Designing a minibinder against a DUF3828 domain-containing protein

The surface covered by the starting binder was a patchwork of helices, strands and loops, with aromatic and aliphatic side chains set among polar and charged ones. It belonged to a DUF3828 domain-containing protein from Sphingobacteriales, and the binder was a 64-residue, three-helix chain. All structures and changes in binding described here were computed, and none was checked by experiment.

Target sequence: MNKSFYILFLFITNSVYGQSDQKYWDNWNKNYPEVDIVSILKQEKLYADSIEKNPAIPRYYSRLDNYRFKAVYLGKTRATSQEVITSMKNVYKLFTGNASRLDGMIESEVLFKIGQEETWMPVQPQILEALKKEVKKGNMLTVYCLHFNEHNSKNILYNTFLISEFYK

Starting binder, the initial lead: SNKYRLKGAKENLVKEKKKLRKEGKTPEEIKKELKKVVEEYRPMLIDFQVEELKKEVEEIVKNM

Structure prediction before any mutation:
Amino acid sequence: MNKSFYILFLFITNSVYGQSDQKYWDNWNKNYPEVDIVSILKQEKLYADSIEKNPAIPRYYSRLDNYRFKAVYLGKTRATSQEVITSMKNVYKLFTGNASRLDGMIESEVLFKIGQEETWMPVQPQILEALKKEVKKGNMLTVYCLHFNEHNSKNILYNTFLISEFYK
Amino acid sequence: SNKYRLKGAKENLVKEKKKLRKEGKTPEEIKKELKKVVEEYRPMLIDFQVEELKKEVEEIVKNM
């Protein structure tokens, strides 16, 4: 066994060097399973409609889920409305006990196309900076989102997606 | 730049530690509260980021 084994060992070492970035993205993919977001939104609408017809069922429900899906970046930014901020905080408080952890994280939204629909998605500040630098208008990317779902006692349905990461 | 996008969360842990010290909390009480802060951030994070923040909590308390 000669110098050939040292060369193979060095190639194995170079592969190990790249594992930290792979481990990072493997963790994003594991914690944020890919979903058919159009189907999810359709099912949420159908469920909301069904409970609104049945006075025996409580009006209020909420959900906080993580997943990823493909969307097209449209390059527009706006301030998140107070109505949306309030809904997100209601949900976050129910699941974590402390809505203040959203402070500074949800004040801006970016516009995406999901299927046939344009959707404003709250975005963490550091992700907004990265989107502006790295992604052209019209590019498709994978967004890693926390889904704030809330149906309130006035039968208003919220589906708000906080972007925590993206992959080009 | 912001490796693993944790700069803001780490800064908030330091701010919370400073607040708790001003309230007279012990290092053990501070450690417990900082771990709670990490869990309150968890829905916006991945397991890898949570583990990195837990390491940061240990470093913050050790350096007290």
């Amino acid at each position: 066994m000669n110098k050939s084994f040292y060369i193979l060992f060095l190639f194995i070492t170079n592969s190990v060097y790249g594992q930290s970035d792979q481990k990072y993205w493997d963790n994003w993919n594991k914690n944020y399973p890919e979903v058919d977001i159009v189907s999810i939104l359709k099912q949420e609408k159908l469920y909301a409609d069904s409970i609104e017809k049945n006075p025996a069922i409580p009006r209020y429900y909420s959900r906080l889920d993580n997943y990823r899906f493909k969307a097209v970046y449209l390059g527009k930014t706006r301030a998140t409305s107070q109505e949306v901020i309030t809904s997100m905080k209601n949900v976050y408080k129910l699941f974590t006990g402390n809505a203040s952890r959203l402070d500074g994280m949800i004040e801006s939204e970016v516009l995406f196309k999901i299927g046939q629909e344009e959707t404003w998605m709250p975005v963490q500040p550091q992700i907004l900076e990265a989107l502006k630098k790295e992604v052209k208008k019209g590019n498709m990317l994978t967004v890693y989102c926390l889904h704030f779902n809330e149906h309130n006692s006035k039968n208003i349905l919220y589906n708000t997606f906080l972007i925590s990461e993206f992959y080009k | 730049s912001n490796k693993y996008r944790l700069k803001g969360a780490k800064e908030n842990l330091v701010k919370e530690k400073k607040k708790l010290r001003k309230e007279g909390k012990t290092p053990e009480e501070i450690k417990k509260e900082l771990k709670k802060v990490v869990e309150e951030y968890r829905p916006m994070l991945i397991d890898f980021q949570v583990e990195e923040l837990k390491k940061e909590v240990e470093e913050i308390v050790k350096n007290m």

Throughout, mutated positions belong to the binder, and the residues they contact belong to the target.

1. The first design was p.Met44Phe + p.Ile46Val + p.Phe48Leu. In the binder's central loop, Met44 lay against Tyr92, Leu102 and Leu162, and Ile46 against Tyr24, Asn27, Trp28, Asn31 and Tyr32. Phe48, in helix 3, touched Tyr24 and Asn27. The combination was predicted to weaken binding greatly and was dropped. Phe44 added Leu146, but both smaller replacements lost Tyr24. A rigid ring at 44 may have disturbed the loop's fit.

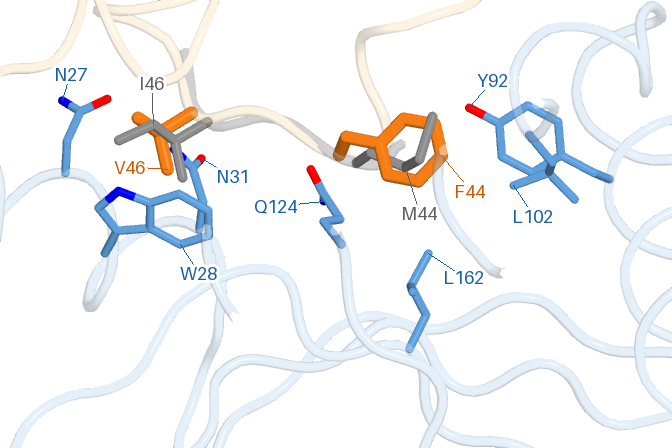
Close-up of p.Met44Phe and p.Ile46Val near Trp28, Tyr92 and Leu102, with old side chains gray, new ones orange and target residues blue. Dashes in these pictures mark polar contacts in a single prediction; only those that persist from model to model count as bonds in the text.

2. Next came p.Arg5Glu + p.Glu40Asp. Arg5, in helix 1, formed a salt bridge with Glu165, while Glu40, in helix 2, formed one with Arg101 and hydrogen-bonded to Asn98. The pair was computed to be highly unfavorable and was discarded. No reliable bound structure emerged. Glu5 may have repelled Glu165, and the shorter Asp40 may have fallen short of its partners.

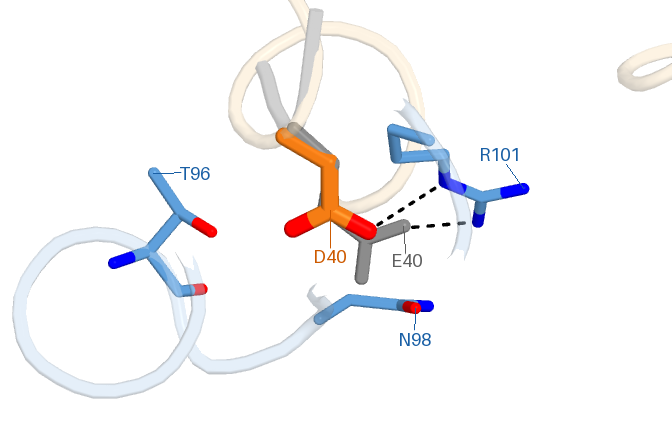
The p.Glu40Asp mutation beside Thr96, Asn98 and Arg101.

3. The design p.Met44Leu + p.Phe48Asn revisited the methionine on the Tyr92 patch and the ring against Tyr24 and Asn27. Predicted binding was essentially unchanged, and the current lead stayed. Leu44 traded Leu162 for Met105, Asn48 only grazed Asn27, and the binder's Asp47 gained a salt bridge with Lys30. The ring at 48 therefore seemed dispensable.

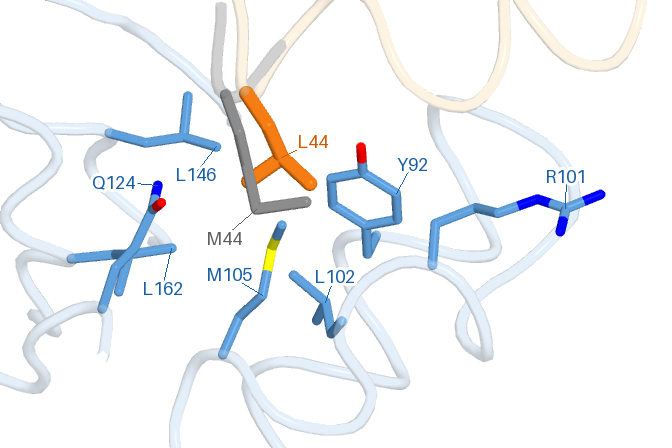
The p.Met44Leu mutation among Tyr92, Leu102, Met105 and Leu162.

4. In p.Glu40Gln + p.Ile46Thr, the residues replaced were Arg101's salt-bridge partner and the isoleucine nestled by Trp28. This design was predicted to weaken binding and was not kept. Thr46 hydrogen-bonded to Asn27 but covered fewer aromatic residues. Gln40 hydrogen-bonded to Asn98 and Arg101 but lacked the negative charge, a plausible source of the loss.

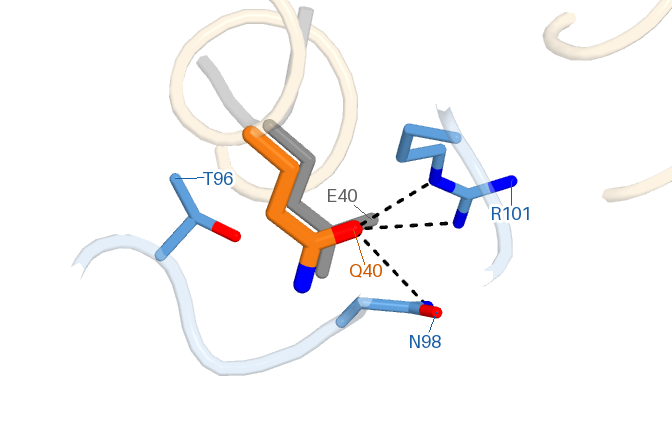
The p.Glu40Gln mutation with Thr96, Asn98 and Arg101.

5. The design p.Val37Asp + p.Tyr41Glu + p.Ile46Met altered two helix 2 residues resting on Arg101, along with the isoleucine by Trp28. It was computed to be strongly unfavorable and was abandoned. The model could not place the binder with confidence. Acids near an arginine might seem attractive, but perhaps Arg101 also needed nonpolar cover along its side chain.

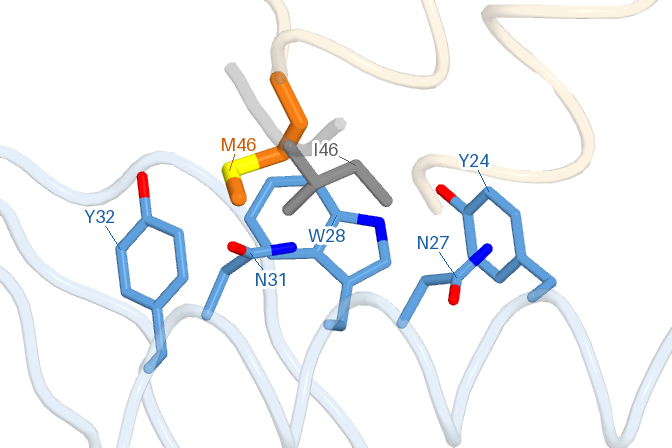
The p.Ile46Met mutation near Tyr24, Asn27, Trp28, Asn31 and Tyr32.

6. With p.Gly8Phe + p.Ala9Ile + p.Phe48Asn, two small helix 1 residues without lasting target contacts were enlarged, and the ring by Tyr24 and Asn27 was removed. The design was predicted to strengthen binding and became the current lead. Phe8 settled on Gly104 and Met105, Ile9 on Met105, and Asn48 on Asn27. Since Asn48 had appeared in a neutral design, the new hydrophobic cover over Met105 was the likelier cause.

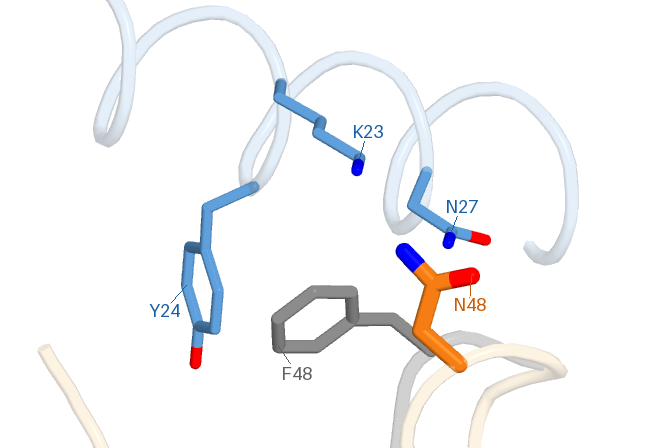
The p.Phe48Asn mutation beside Lys23, Tyr24 and Asn27.

7. Two tyrosines were exchanged in p.Tyr4Leu + p.Tyr41Gln. Tyr4 lay on Gln126 and made a backbone hydrogen bond to Gln124, and Tyr41 leaned on Arg101. The result was computed to be unfavorable, so the current lead held. Gln41 still reached Arg101, but Leu4 made no stable contact, and the binder's Phe8 and Ile9 left Met105. Helix 1 may have lost an anchor.

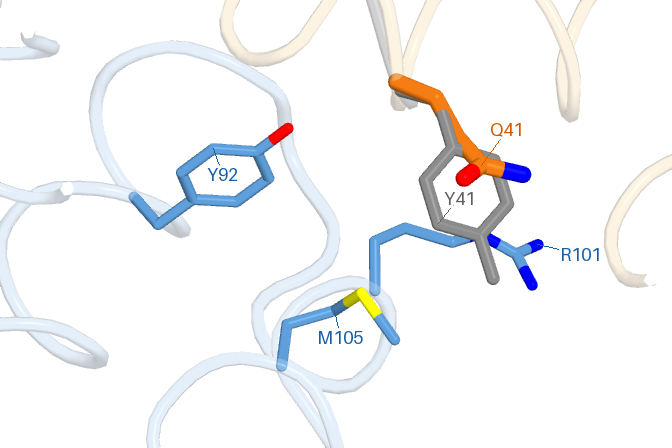
The p.Tyr41Gln mutation near Tyr92, Arg101 and Met105.

8. The design p.Tyr41Phe + p.Met44Leu changed the tyrosine on Arg101 and the methionine that by then touched Tyr92, Leu102, Met105 and Leu162. These conservative mutations were predicted to weaken binding and were set aside. Phe41 kept Arg101, whereas Leu44 retained only Leu102, and the binder's Ile9 lost Met105. Thinner hydrophobic packing may have been responsible.

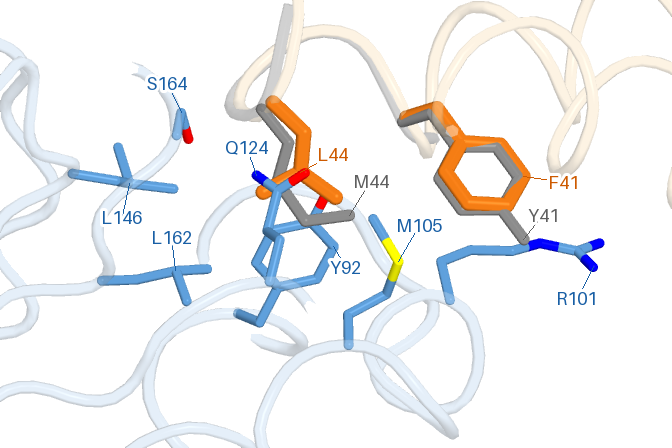
The p.Tyr41Phe and p.Met44Leu mutations with Tyr92, Arg101, Met105 and Leu162.

9. In p.Asn2Glu + p.Ile46Thr, Asn2 had made backbone hydrogen bonds to Tyr24 and Glu165, and Ile46 had touched Asn27, Trp28, Asn31 and Tyr32. The pair was computed to be favorable and took over as the current lead. Glu2 rested on Tyr24, and Thr46 hydrogen-bonded to Asn27 while staying against Trp28 and Asn31. Threonine's methyl and hydroxyl plausibly suited this mixed surface, which pointed to Gln40 as the liability in design 4.

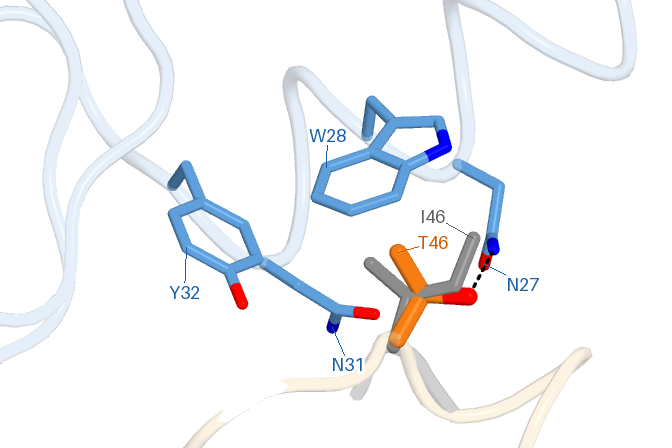
The p.Ile46Thr mutation among Asn27, Trp28, Asn31 and Tyr32.

10. Then came p.Glu16Ala + p.Met44Ile + p.Gln49Met. Glu16 had no lasting contact, Met44 touched Leu102, Met105 and Leu162, and Gln49, in helix 3, just brushed Trp28. Little change in binding was predicted, and nothing was carried forward. Ala16 stayed out of contact, Met49 lay against Trp28, and Ile44 kept only Met105, so gains and losses may have cancelled.

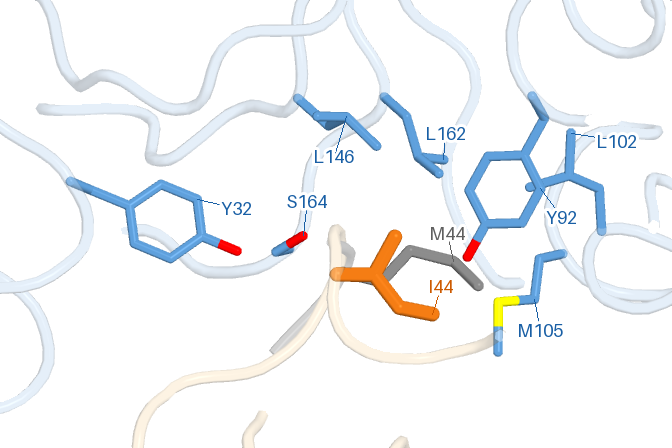
The p.Met44Ile mutation near Tyr92, Leu102, Met105 and Leu162.

11. The design p.Ser1His + p.Met44Leu replaced the unengaged N-terminal serine and the methionine on Leu102, Met105 and Leu162. It was computed to be unfavorable and was not adopted. His1 hydrogen-bonded to Glu134 and Glu165, and Leu44 touched Tyr92, Leu102 and Met105. The binder's Arg5 lost its salt bridge with Glu165, though the contacts offered no clear explanation.

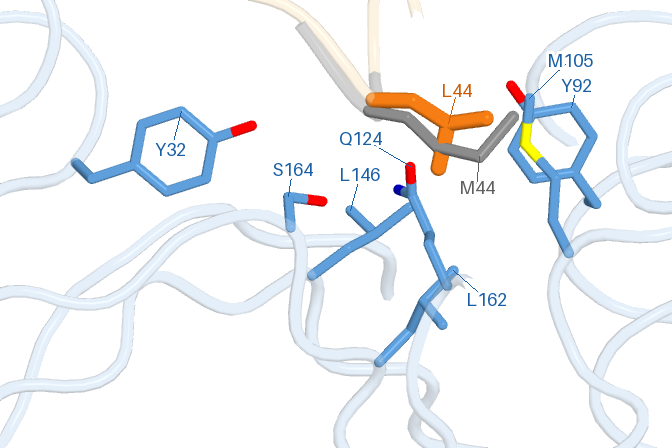
The p.Met44Leu mutation with Tyr92, Met105, Leu146 and Leu162.

12. In p.Ser1His + p.Gln49Met, the same free serine was changed together with the glutamine that skimmed Trp28. This pairing was predicted to strengthen binding and became the current lead. His1 hydrogen-bonded to Glu134 and Glu165 and lay against Phe166, while Met49 and the binder's Glu2 both met Trp28. Arg5 of the binder again lost its salt bridge, so that loss alone could not explain design 11. Both mutations had appeared without benefit when Met44 was replaced, suggesting that they paid off together or with that methionine intact.

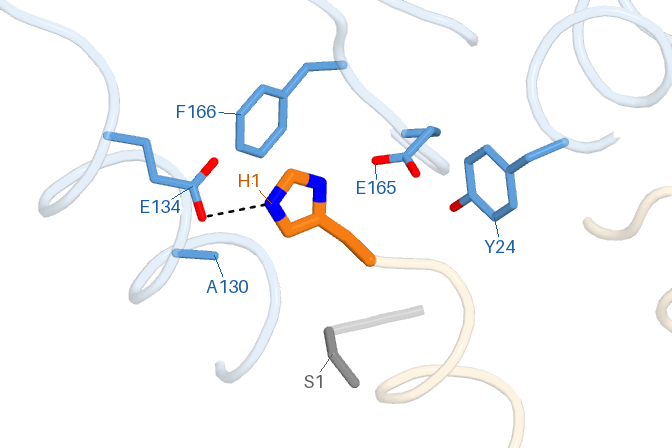
The p.Ser1His mutation near Tyr24, Glu134, Glu165 and Phe166, with the old binder laid onto the new pose.

13. The design p.Lys17Met + p.Met44Leu + p.Glu59Lys changed two residues without steady target contacts, plus the methionine now on Tyr92 and Met105. The computed effect was about neutral, leaving the current lead in place. Met17 and Lys59 remained unengaged, while Leu44 added Leu102, Leu146 and Leu162. Backbone hydrogen bonds from the binder's loop to Tyr32 disappeared, perhaps offsetting the extra packing.

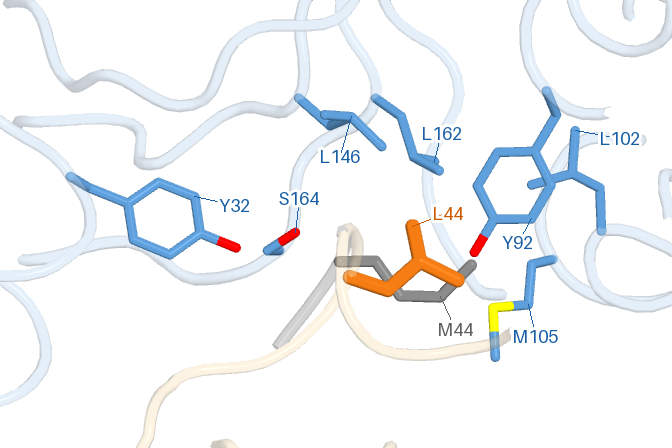
The p.Met44Leu mutation among Tyr32, Tyr92, Leu102, Met105 and Leu162.

14. With p.Phe8His + p.Asn48Ser, the residues replaced were the ring over Gly104 and Met105 and the asparagine against Asn27. A large weakening of binding was predicted, and the design was rejected. Ser48 still touched Asn27, but His8 lost Gly104, and the binder's His1 left Glu134. A smaller, more polar ring probably anchored helix 1 less well.

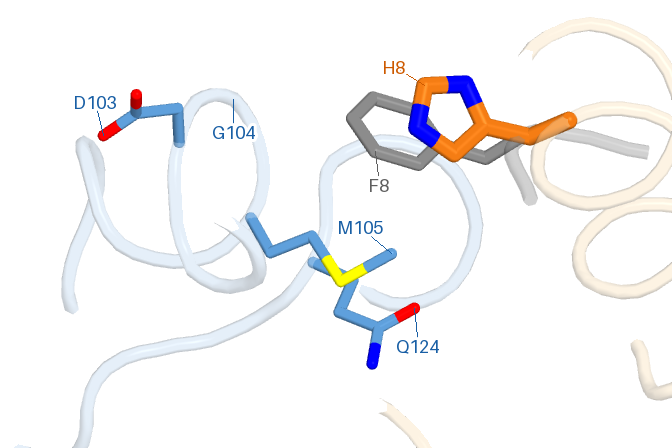
The p.Phe8His mutation beside Asp103, Gly104 and Met105.

15. In p.Glu2Phe + p.Tyr4His + p.Asn48Tyr, Glu2 had touched Tyr24 and hydrogen-bonded to Trp28, Tyr4 had rested on Gln126 and Ile127, and Asn48 had met Asn27. The trio was computed to be unfavorable and went no further. Tyr48 added Lys23, but Phe2 lost Trp28, His4 only grazed Gln126 and Glu129, and the binder's His1 lost Glu134. The N-terminal grip appeared to have loosened.

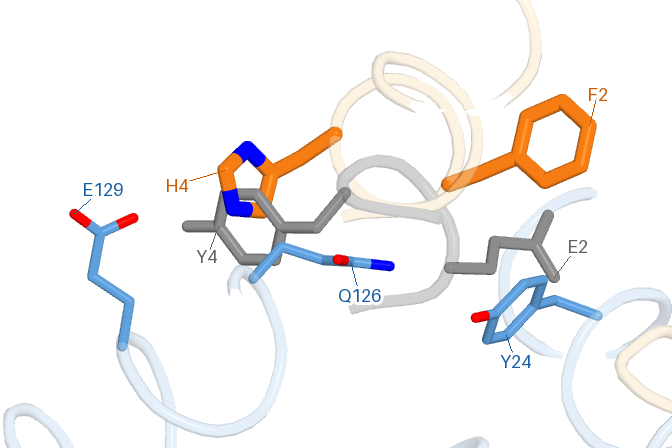
The p.Glu2Phe and p.Tyr4His mutations near Tyr24, Gln126 and Glu129, with the old binder laid onto the new pose.

16. The design p.Glu40Ala + p.Pro43Ala removed the glutamate that engaged Asn98 and Arg101, and the loop proline seated among Leu64, Tyr92, Thr96 and Leu146. It was predicted to weaken binding severely and was discarded. No trustworthy complex was obtained. Alanine could neither pair with an arginine nor stiffen a loop as proline does, and either loss may have mattered.

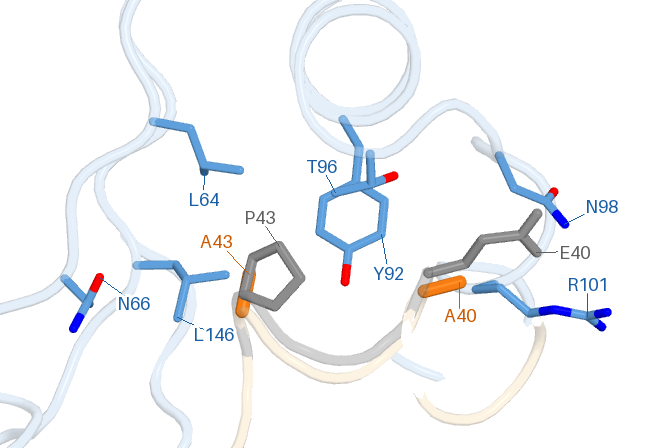
The p.Glu40Ala and p.Pro43Ala mutations with Leu64, Tyr92, Asn98, Arg101 and Leu146.

17. In p.Phe8Leu + p.Pro43Lys, the ring on Gly104 and Met105 was changed along with that same seated proline. The pair was computed to be very unfavorable, and the current lead stood. Leu8 lost Gly104, Lys43 lost Tyr92 and Thr96, and the binder's first two residues lost backbone hydrogen bonds. Leucine presumably lacked the ring's flat face, and a flexible, charged lysine likely suited the largely nonpolar proline site poorly.

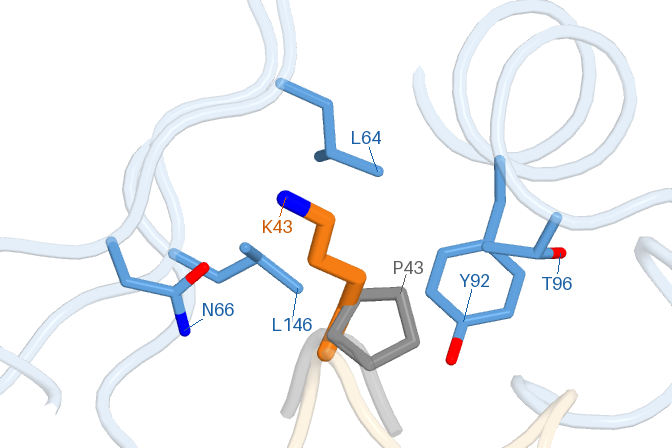
The p.Pro43Lys mutation among Leu64, Asn66, Tyr92, Thr96 and Leu146.

The best overall was design 12, which carried p.Ser1His + p.Asn2Glu + p.Gly8Phe + p.Ala9Ile + p.Ile46Thr + p.Phe48Asn + p.Gln49Met. It was predicted to bind far more strongly than the starting binder, with a confidently modelled interface.

Final binder: HEKYRLKFIKENLVKEKKKLRKEGKTPEEIKKELKKVVEEYRPMLTDNMVEELKKEVEEIVKNM

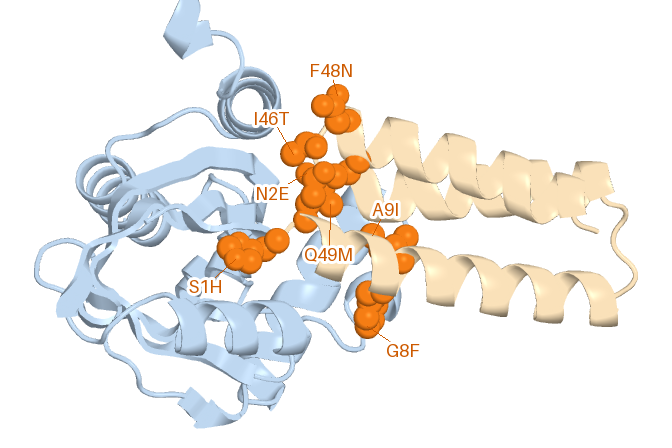
The whole final complex, with the target pale blue, the binder pale orange and side chains that differ from the start as orange spheres.

What did this target want? Because mutations always came in groups, each preference remains an inference. At the center, the predictions favored the binder's Glu40, a long acid facing the target's Arg101 and Asn98, supported by Val37 and Tyr41. They also favored the binder's compact Pro43 against the target's Leu64, Tyr92 and Leu146, with flexible Met44 beside it.

Along the binder's helix 1, the predictions favored hydrophobic Phe8 and Ile9 over the target's Gly104 and Met105, Tyr4 on the target's Gln126 and Ile127, and a retained Arg5. At the N-terminus, hydrogen-bonding His1 suited the target's Glu134 and Glu165. Around the target's Asn27 and Trp28, the preferred binder residues mixed polar Glu2, Thr46 and Asn48 with nonpolar Met49.

The predictions argued against shortening or neutralizing the binder's Glu40, replacing its Pro43 or its rings at 4 and 8, and putting acids at 5, 37 or 41. No design that replaced Met44 improved predicted binding, even when the new side chain touched more of the target.